Student: The target is Bacteriocin-protection, YdeI or OmpD-Associated, from Bacillales.

Target sequence: MKFSRMVKLDDIYIIVGLKQQTVRKKSTASSQRVKDYIDDIPKIEEDLADVPKELAFYQSLTSGYKKDWARYVYSAKQEATREKRRQEMKEILSLGFKTKELYRQGK

Starting nanobody, numbered sequentially along the chain: EVQLVESGGGLVQPGGSLRLSCVGSGRTSSILVMGWYRQAPGQEPEFLARITRRGKIAYADSVKGRFTISRDLAKSTVYLQMDYLKPEDTAVYYCNARLYGTPDGAWGQGTQVTVSS

Tutor: All structures and outcomes here are computed predictions, and none has been confirmed by experiment.

Student: Where does the p.Arg98Ala mutant land relative to the starting sequence?

Tutor: Far below it in the prediction. Binder Arg98, in CDR3, only grazes target Pro52, Leu55, Ala56 and Gln59, yet with alanine no reliable pose emerges. Such light contacts hardly explain the loss; perhaps arginine supports the loop or complements the acidic surface nearby.

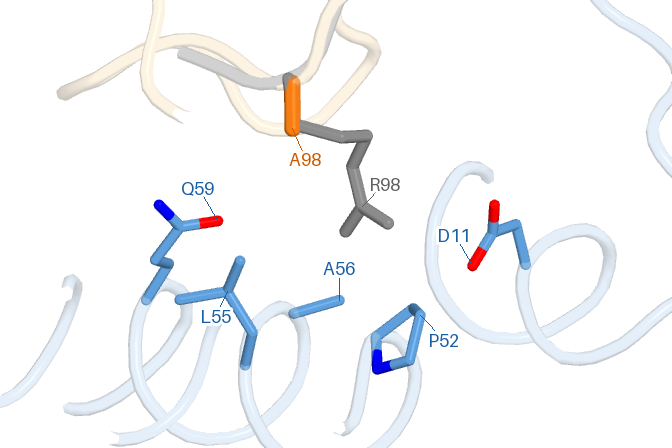
p.Arg98Ala on the parent pose near target Pro52, Leu55 and Gln59, with the old side chain gray, the new one orange and target residues blue. Only one of the repeated predictions is pictured each time, with dashes for its possible hydrogen bonds; the text follows the consensus of the predictions, so the two can differ.

Student: Does p.Tyr100His leave affinity intact?

Tutor: No, predicted affinity drops. In CDR3, Tyr100 rests against target Pro42, Glu45 and Glu46 and hydrogen-bonds to Glu46. Histidine keeps the first two and bonds to Glu45 instead. The pose moves, and despite some new contacts, binder Leu32 loses target Ala49 and Leu55. A more polar ring may suit this spot less well.

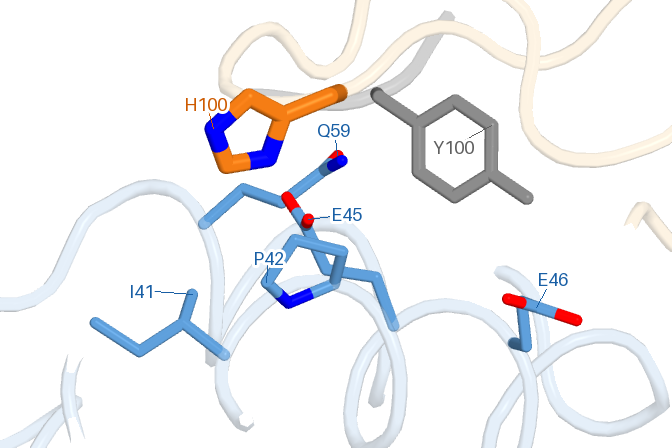
p.Tyr100His beside target Pro42, Glu45 and Glu46.

Student: Were the binder to carry p.Lys56Leu/p.Thr102Asn, how would it fare?

Tutor: Likely far worse than the parent sequence. Lys56 in CDR2 forms a salt bridge with target Asp50, and Thr102 in CDR3 makes a backbone hydrogen bond to target Gln59. The mutant has no dependable pose, and either swap could be responsible.

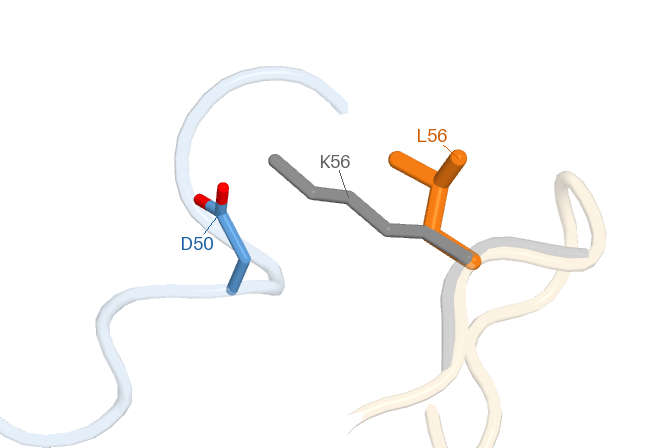
p.Lys56Leu on the parent pose, near target Asp50.

Student: Is p.Lys56Ser a gain or a loss for binding?

Tutor: A predicted loss. Serine makes no lasting target contact, so both the packing and the salt bridge with target Asp50 go. The binder repositions, and its Arg50 loses a hydrogen bond to that residue's backbone. Serine is probably too short to reach.

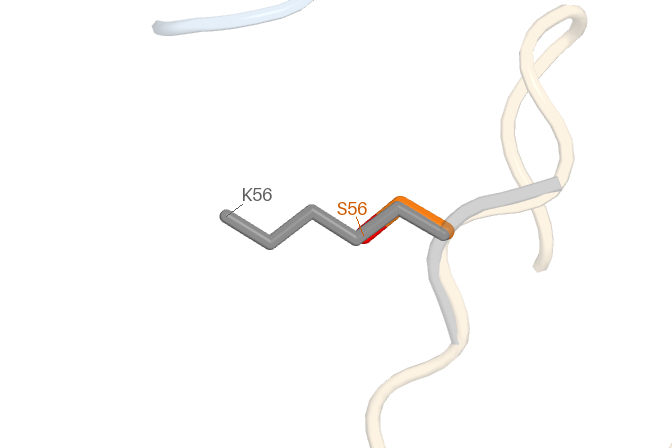
p.Lys56Ser with the old binder laid onto the new pose and no target residue near enough to draw.

Student: Is p.Thr52Ser predicted to strengthen or weaken binding?

Tutor: Predicted to weaken it greatly. Thr52 in CDR2 sits against target Ala49, and serine leaves the binder without a convincing placement. Only a methyl group is removed, which suggests that it matters for the fit or the loop's shape.

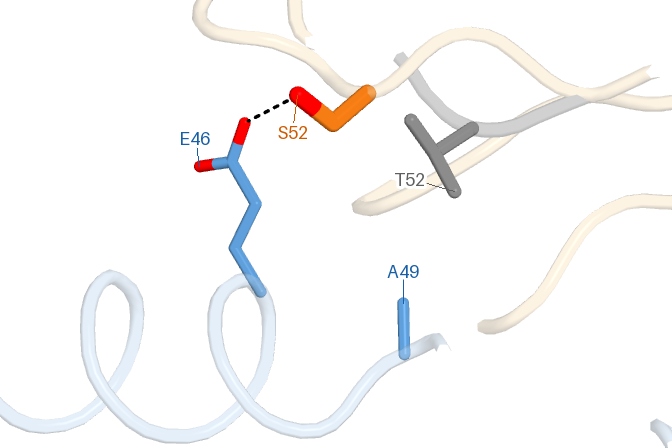
p.Thr52Ser beside target Glu46 and Ala49.

Student: Where does p.Arg50Val land relative to the parent sequence?

Tutor: Far below it, as modelled. Arg50 in CDR2 hydrogen-bonds to the backbone of target Asp50 and lies against target Pro52. Valine only touches Asp50, in a shifted pose. It has neither arginine's reach nor its hydrogen-bond donors, a plausible cause.

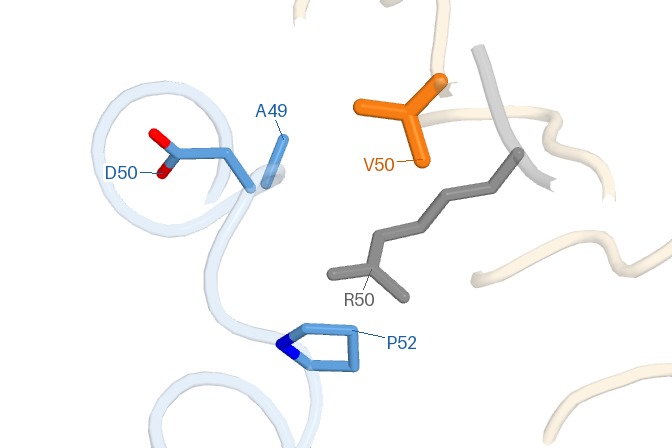
p.Arg50Val beside target Ala49, Asp50 and Pro52.

Student: Does affinity survive p.Lys56Thr/p.Leu99Ile intact?

Tutor: No, computed affinity falls. Threonine touches target Asp50 without a salt bridge, while Ile99 in CDR3 retains leucine's backbone bond to target Gln59. The pose changes, and binder Arg54 loses its pairing with target Glu46. The two swaps' shares cannot be separated.

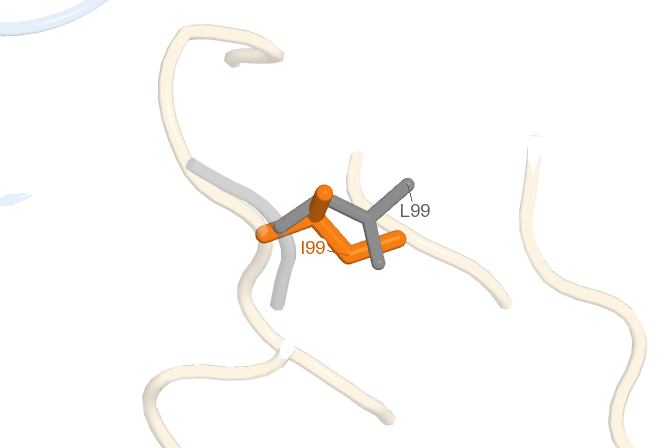
p.Leu99Ile, with no target residue near enough to draw.

Student: How would a binder carrying p.Leu32Lys fare?

Tutor: Likely much worse than the parent sequence. Leu32 in CDR1 nestles among target Glu45, Glu46, Ala49 and Leu55, and lysine yields no trustworthy pose. Despite the nearby acids, this site seems to want nonpolar packing, where burying a charge would be costly.

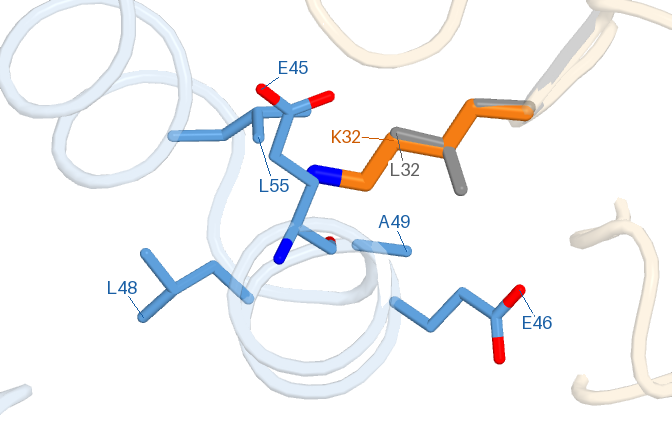
p.Leu32Lys on the parent pose, among target Glu45, Glu46, Ala49 and Leu55.

Student: Is p.Arg98Glu/p.Gly105Glu a gain or a loss?

Tutor: Seemingly a heavy loss, with no settled pose predicted. Binder Arg98 lightly touches the target, while Gly105 in CDR3 has no consistent contact. Adding two acids near an acidic surface may hurt, though the alanine mutant shows that losing Arg98 can be enough.

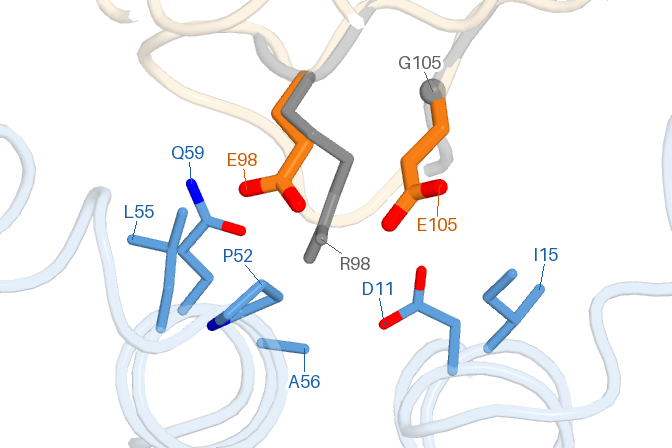
p.Arg98Glu/p.Gly105Glu on the parent pose, near target Asp11, Pro52, Leu55 and Gln59.

Student: Should p.Thr52His/p.Arg53Tyr strengthen or weaken binding?

Tutor: It is predicted to weaken it sharply. In CDR2, Thr52 meets target Ala49 and Arg53 brushes target Glu46; with two rings there, no clear pose is found. Crowding or the lost charge could explain it, but neither swap is isolated.

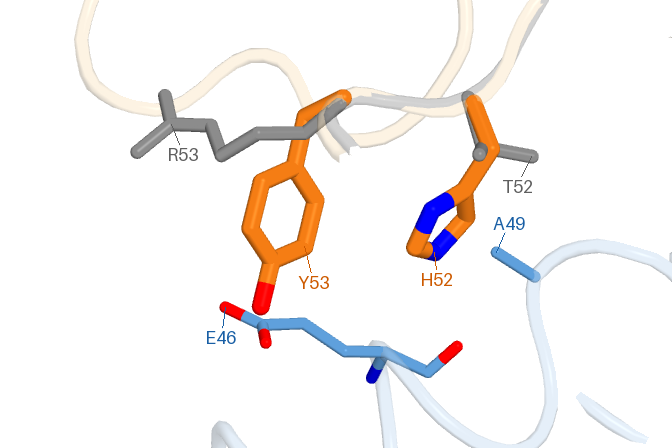
p.Thr52His/p.Arg53Tyr on the parent pose, near target Glu46 and Ala49.

Student: Where does p.Tyr100Leu land?

Tutor: Above the parent sequence in the prediction, so it becomes the new parent. Leucine keeps the packing on target Pro42 and Glu45 but gives up target Glu46. Binder Arg53 now forms a salt bridge with Glu46, and binder Thr52 reaches target Asp50, although Leu32 loses target Ala49. Tyrosine's hydrogen bond appears dispensable, and a compact nonpolar side chain may free the glutamate for a charged partner.

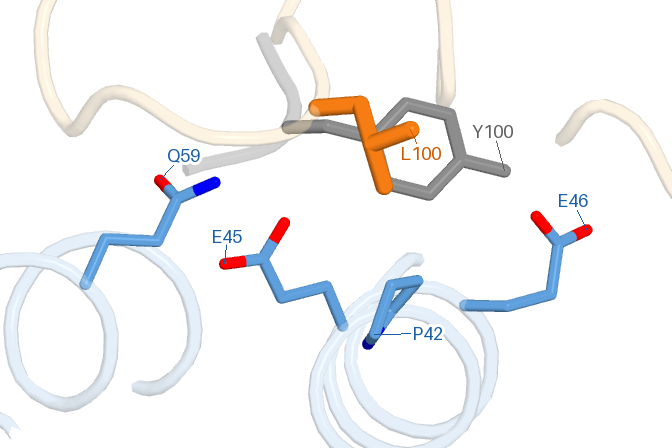
p.Tyr100Leu beside target Pro42, Glu45 and Glu46.

Student: Does p.Arg54Lys/p.Gly105Glu leave affinity intact?

Tutor: Predicted affinity actually increases, and both swaps join Leu100 in the parent sequence. In CDR2, Lys54 still touches target Glu46 but lacks arginine's salt bridges to target Glu46 and Asp47. Binder Glu105, like glycine, makes no steady contact. Binder Arg98 now settles against target Pro52 and Leu55, which may help, but the swapped residues' own contacts do not explain the gain, and neither can take sole credit.

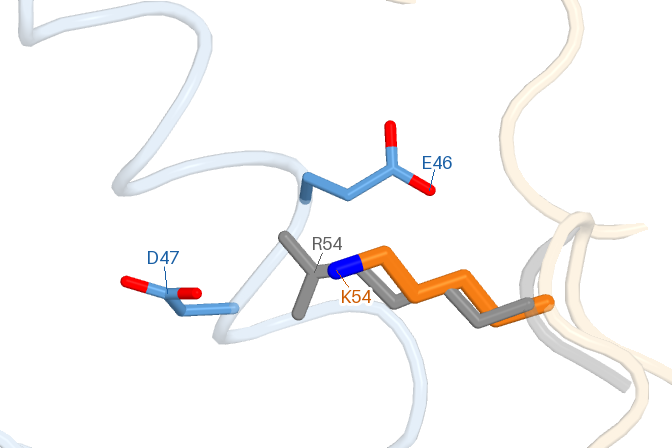
p.Arg54Lys beside target Glu46 and Asp47.

Student: Were the binder to carry p.Leu32Pro/p.Leu99Tyr, how would it do?

Tutor: Likely far worse than the parent sequence, with no reliable pose. Binder Leu32 covers target Glu45, Glu46 and Leu55, and the backbone of binder Leu99 bonds to target Gln59. Proline could cost packing and distort CDR1, though tyrosine may contribute too.

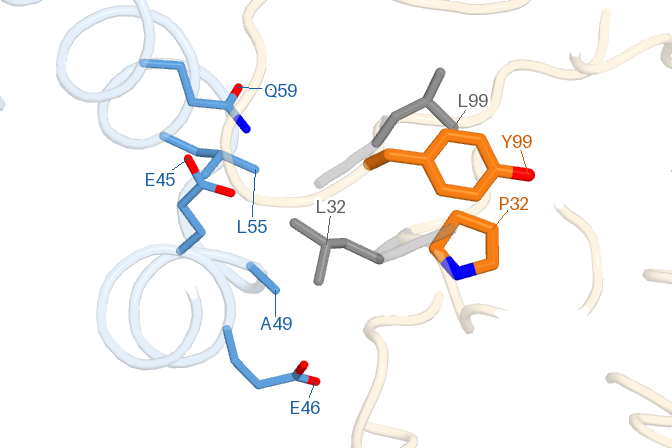
p.Leu32Pro/p.Leu99Tyr on the parent pose, near target Glu45, Glu46, Leu55 and Gln59.

Student: Does p.Pro103Phe count as a gain or a loss?

Tutor: A large predicted loss. Pro103 in CDR3 leans on target Gln59. Phenylalanine keeps that contact and adds target Lys19 and Ser60, while binder Arg98 gains contacts too. None of this accounts for the drop; proline's rigidity may be what holds the loop in shape.

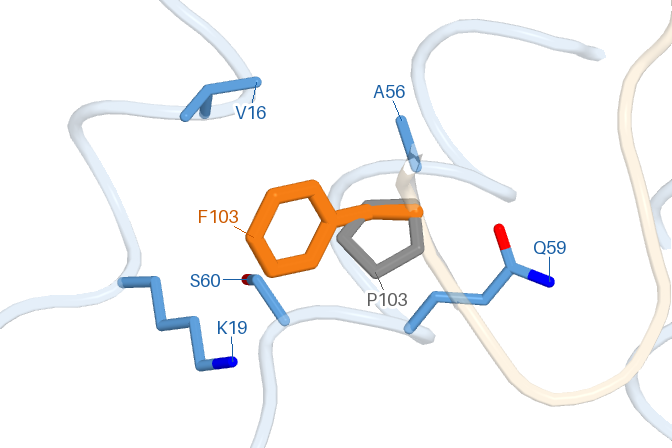
p.Pro103Phe with the old binder laid onto the new pose, near target Lys19, Gln59 and Ser60.

Student: Is p.Val33His/p.Pro103Arg expected to strengthen or weaken binding?

Tutor: Expected to weaken it severely, leaving no credible pose. Val33 in CDR1 touches target Ala49, and binder Pro103 touches target Gln59. Both compact nonpolar residues become larger and polar. Losing proline again may matter, but histidine's part is unknown.

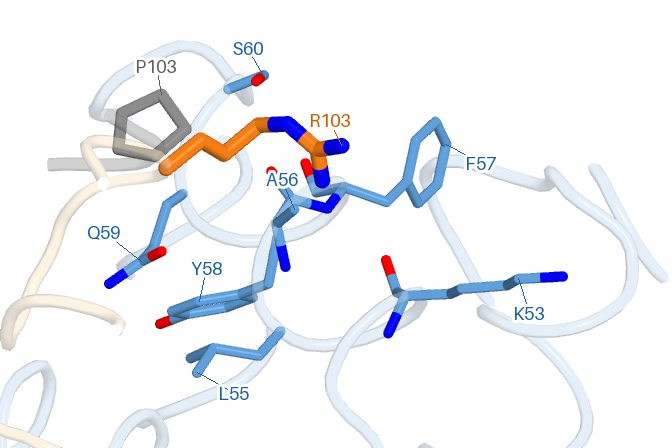
p.Pro103Arg on the parent pose, near target Ala56, Gln59 and Ser60.

Student: Where does p.Leu100Asp land against the parent sequence?

Tutor: Far below it, with no dependable pose predicted. Binder Leu100 lies on target Pro42 and Glu45. Aspartate offers little nonpolar surface and is probably repelled by the glutamate. The order of leucine, tyrosine, histidine and aspartate suggests that polarity is unwelcome here.

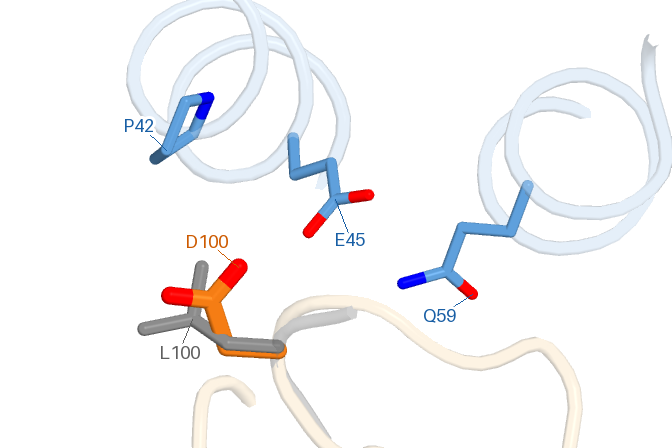
p.Leu100Asp on the parent pose, near target Pro42 and Glu45.

Student: Does p.Lys56Leu by itself leave affinity intact?

Tutor: Yes, predicted affinity is about the same, and the parent keeps lysine. Leucine loses the salt bridge but still packs against target Asp50. Set beside serine, this suggests that reach matters more than charge. It also casts suspicion on p.Thr102Asn in the earlier pair, although the parent has since changed.

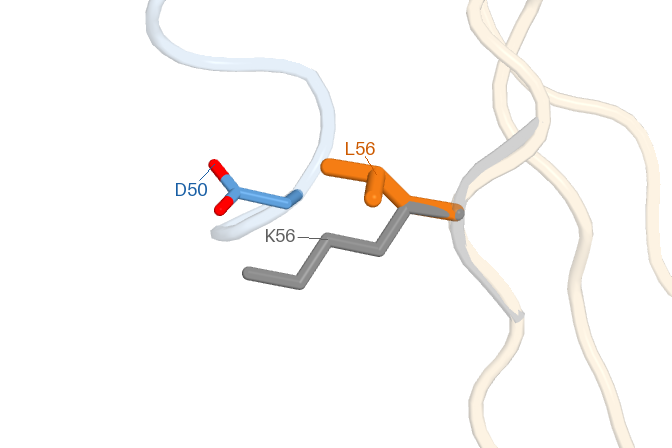
p.Lys56Leu with the old binder laid onto the new pose, near target Asp50.

Student: How would the binder fare with p.Lys54Arg/p.Leu99Phe?

Tutor: Likely on par with the parent sequence, which stays unchanged. Binder Arg54 regains salt bridges with target Glu46 and Asp47, and Phe99 preserves the backbone bond to target Gln59. The pose shifts, and binder Val33 loses target Ala49. The restored salt bridges bring no net benefit, though the swaps could offset each other.

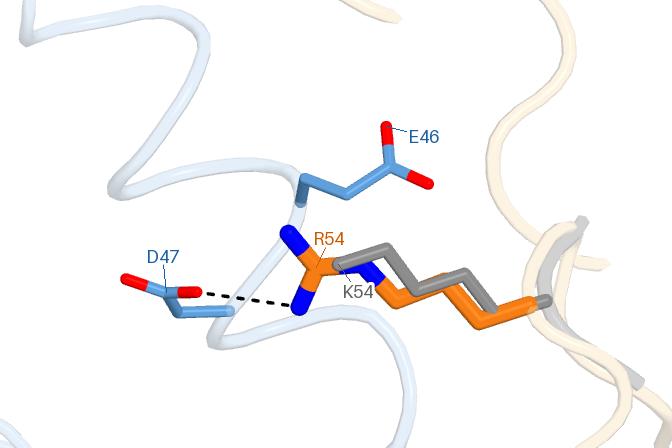
p.Lys54Arg beside target Glu46 and Asp47.

Student: Is p.Leu99Ser/p.Gly101Lys a gain or a loss?

Tutor: Seemingly a major loss, as no stable placement is predicted. Both CDR3 residues bond through their backbones, Leu99 to target Gln59 and Gly101 to target Glu45. Glycine may allow a turn that lysine cannot make, but serine could also unsettle the loop.

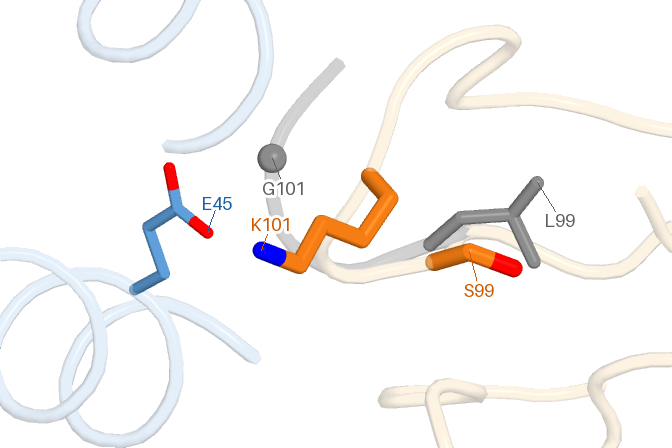
p.Leu99Ser/p.Gly101Lys on the parent pose, near target Glu45.

Student: Which design is best overall?

Tutor: The one carrying p.Arg54Lys/p.Tyr100Leu/p.Gly105Glu, which is predicted to bind far better than the start, with a confidently modelled interface.

Final sequence: EVQLVESGGGLVQPGGSLRLSCVGSGRTSSILVMGWYRQAPGQEPEFLARITRKGKIAYADSVKGRFTISRDLAKSTVYLQMDYLKPEDTAVYYCNARLLGTPDEAWGQGTQVTVSS

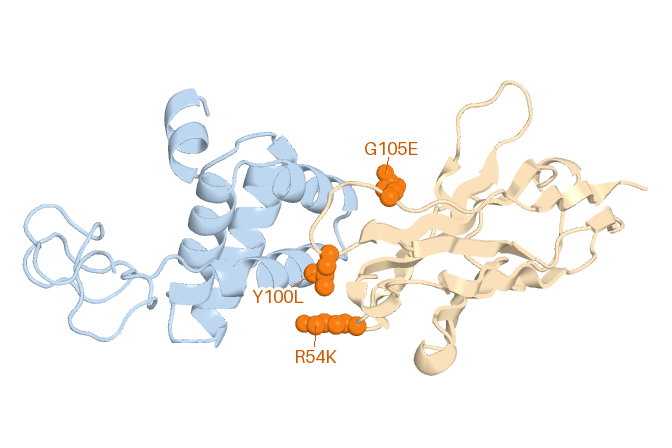
The whole final complex, with the target pale blue, the binder pale orange and side chains that differ from the start as orange spheres.

Student: What does this target want from a binder?

Tutor: The predictions favor nonpolar packing along its helices, with positive residues beside its acids. Binder Leu100 covers target Pro42 and Glu45, binder Leu32 covers target Glu45, Glu46 and Leu55, and the small Val33 and Thr52 meet target Ala49.

They favor keeping binder Arg50 for target Asp50 and Pro52, and binder Arg98 for target Pro52 and Leu55. Binder Arg53 and Lys54 face target Glu46, though extra salt bridges do not guarantee a gain. Binder position 56 seems to need enough length to pack on target Asp50, with lysine or leucine serving.

CDR3 appears to depend on its shape: the backbones of residues 99 and 102 bond to target Gln59, that of Gly101 bonds to target Glu45, and Pro103 may brace the loop. The predictions argue against lysine at binder position 32, polar or acidic replacements at 100, trimming residues 50, 52 or 98, and trading Pro103 for bulk, even when that adds contacts.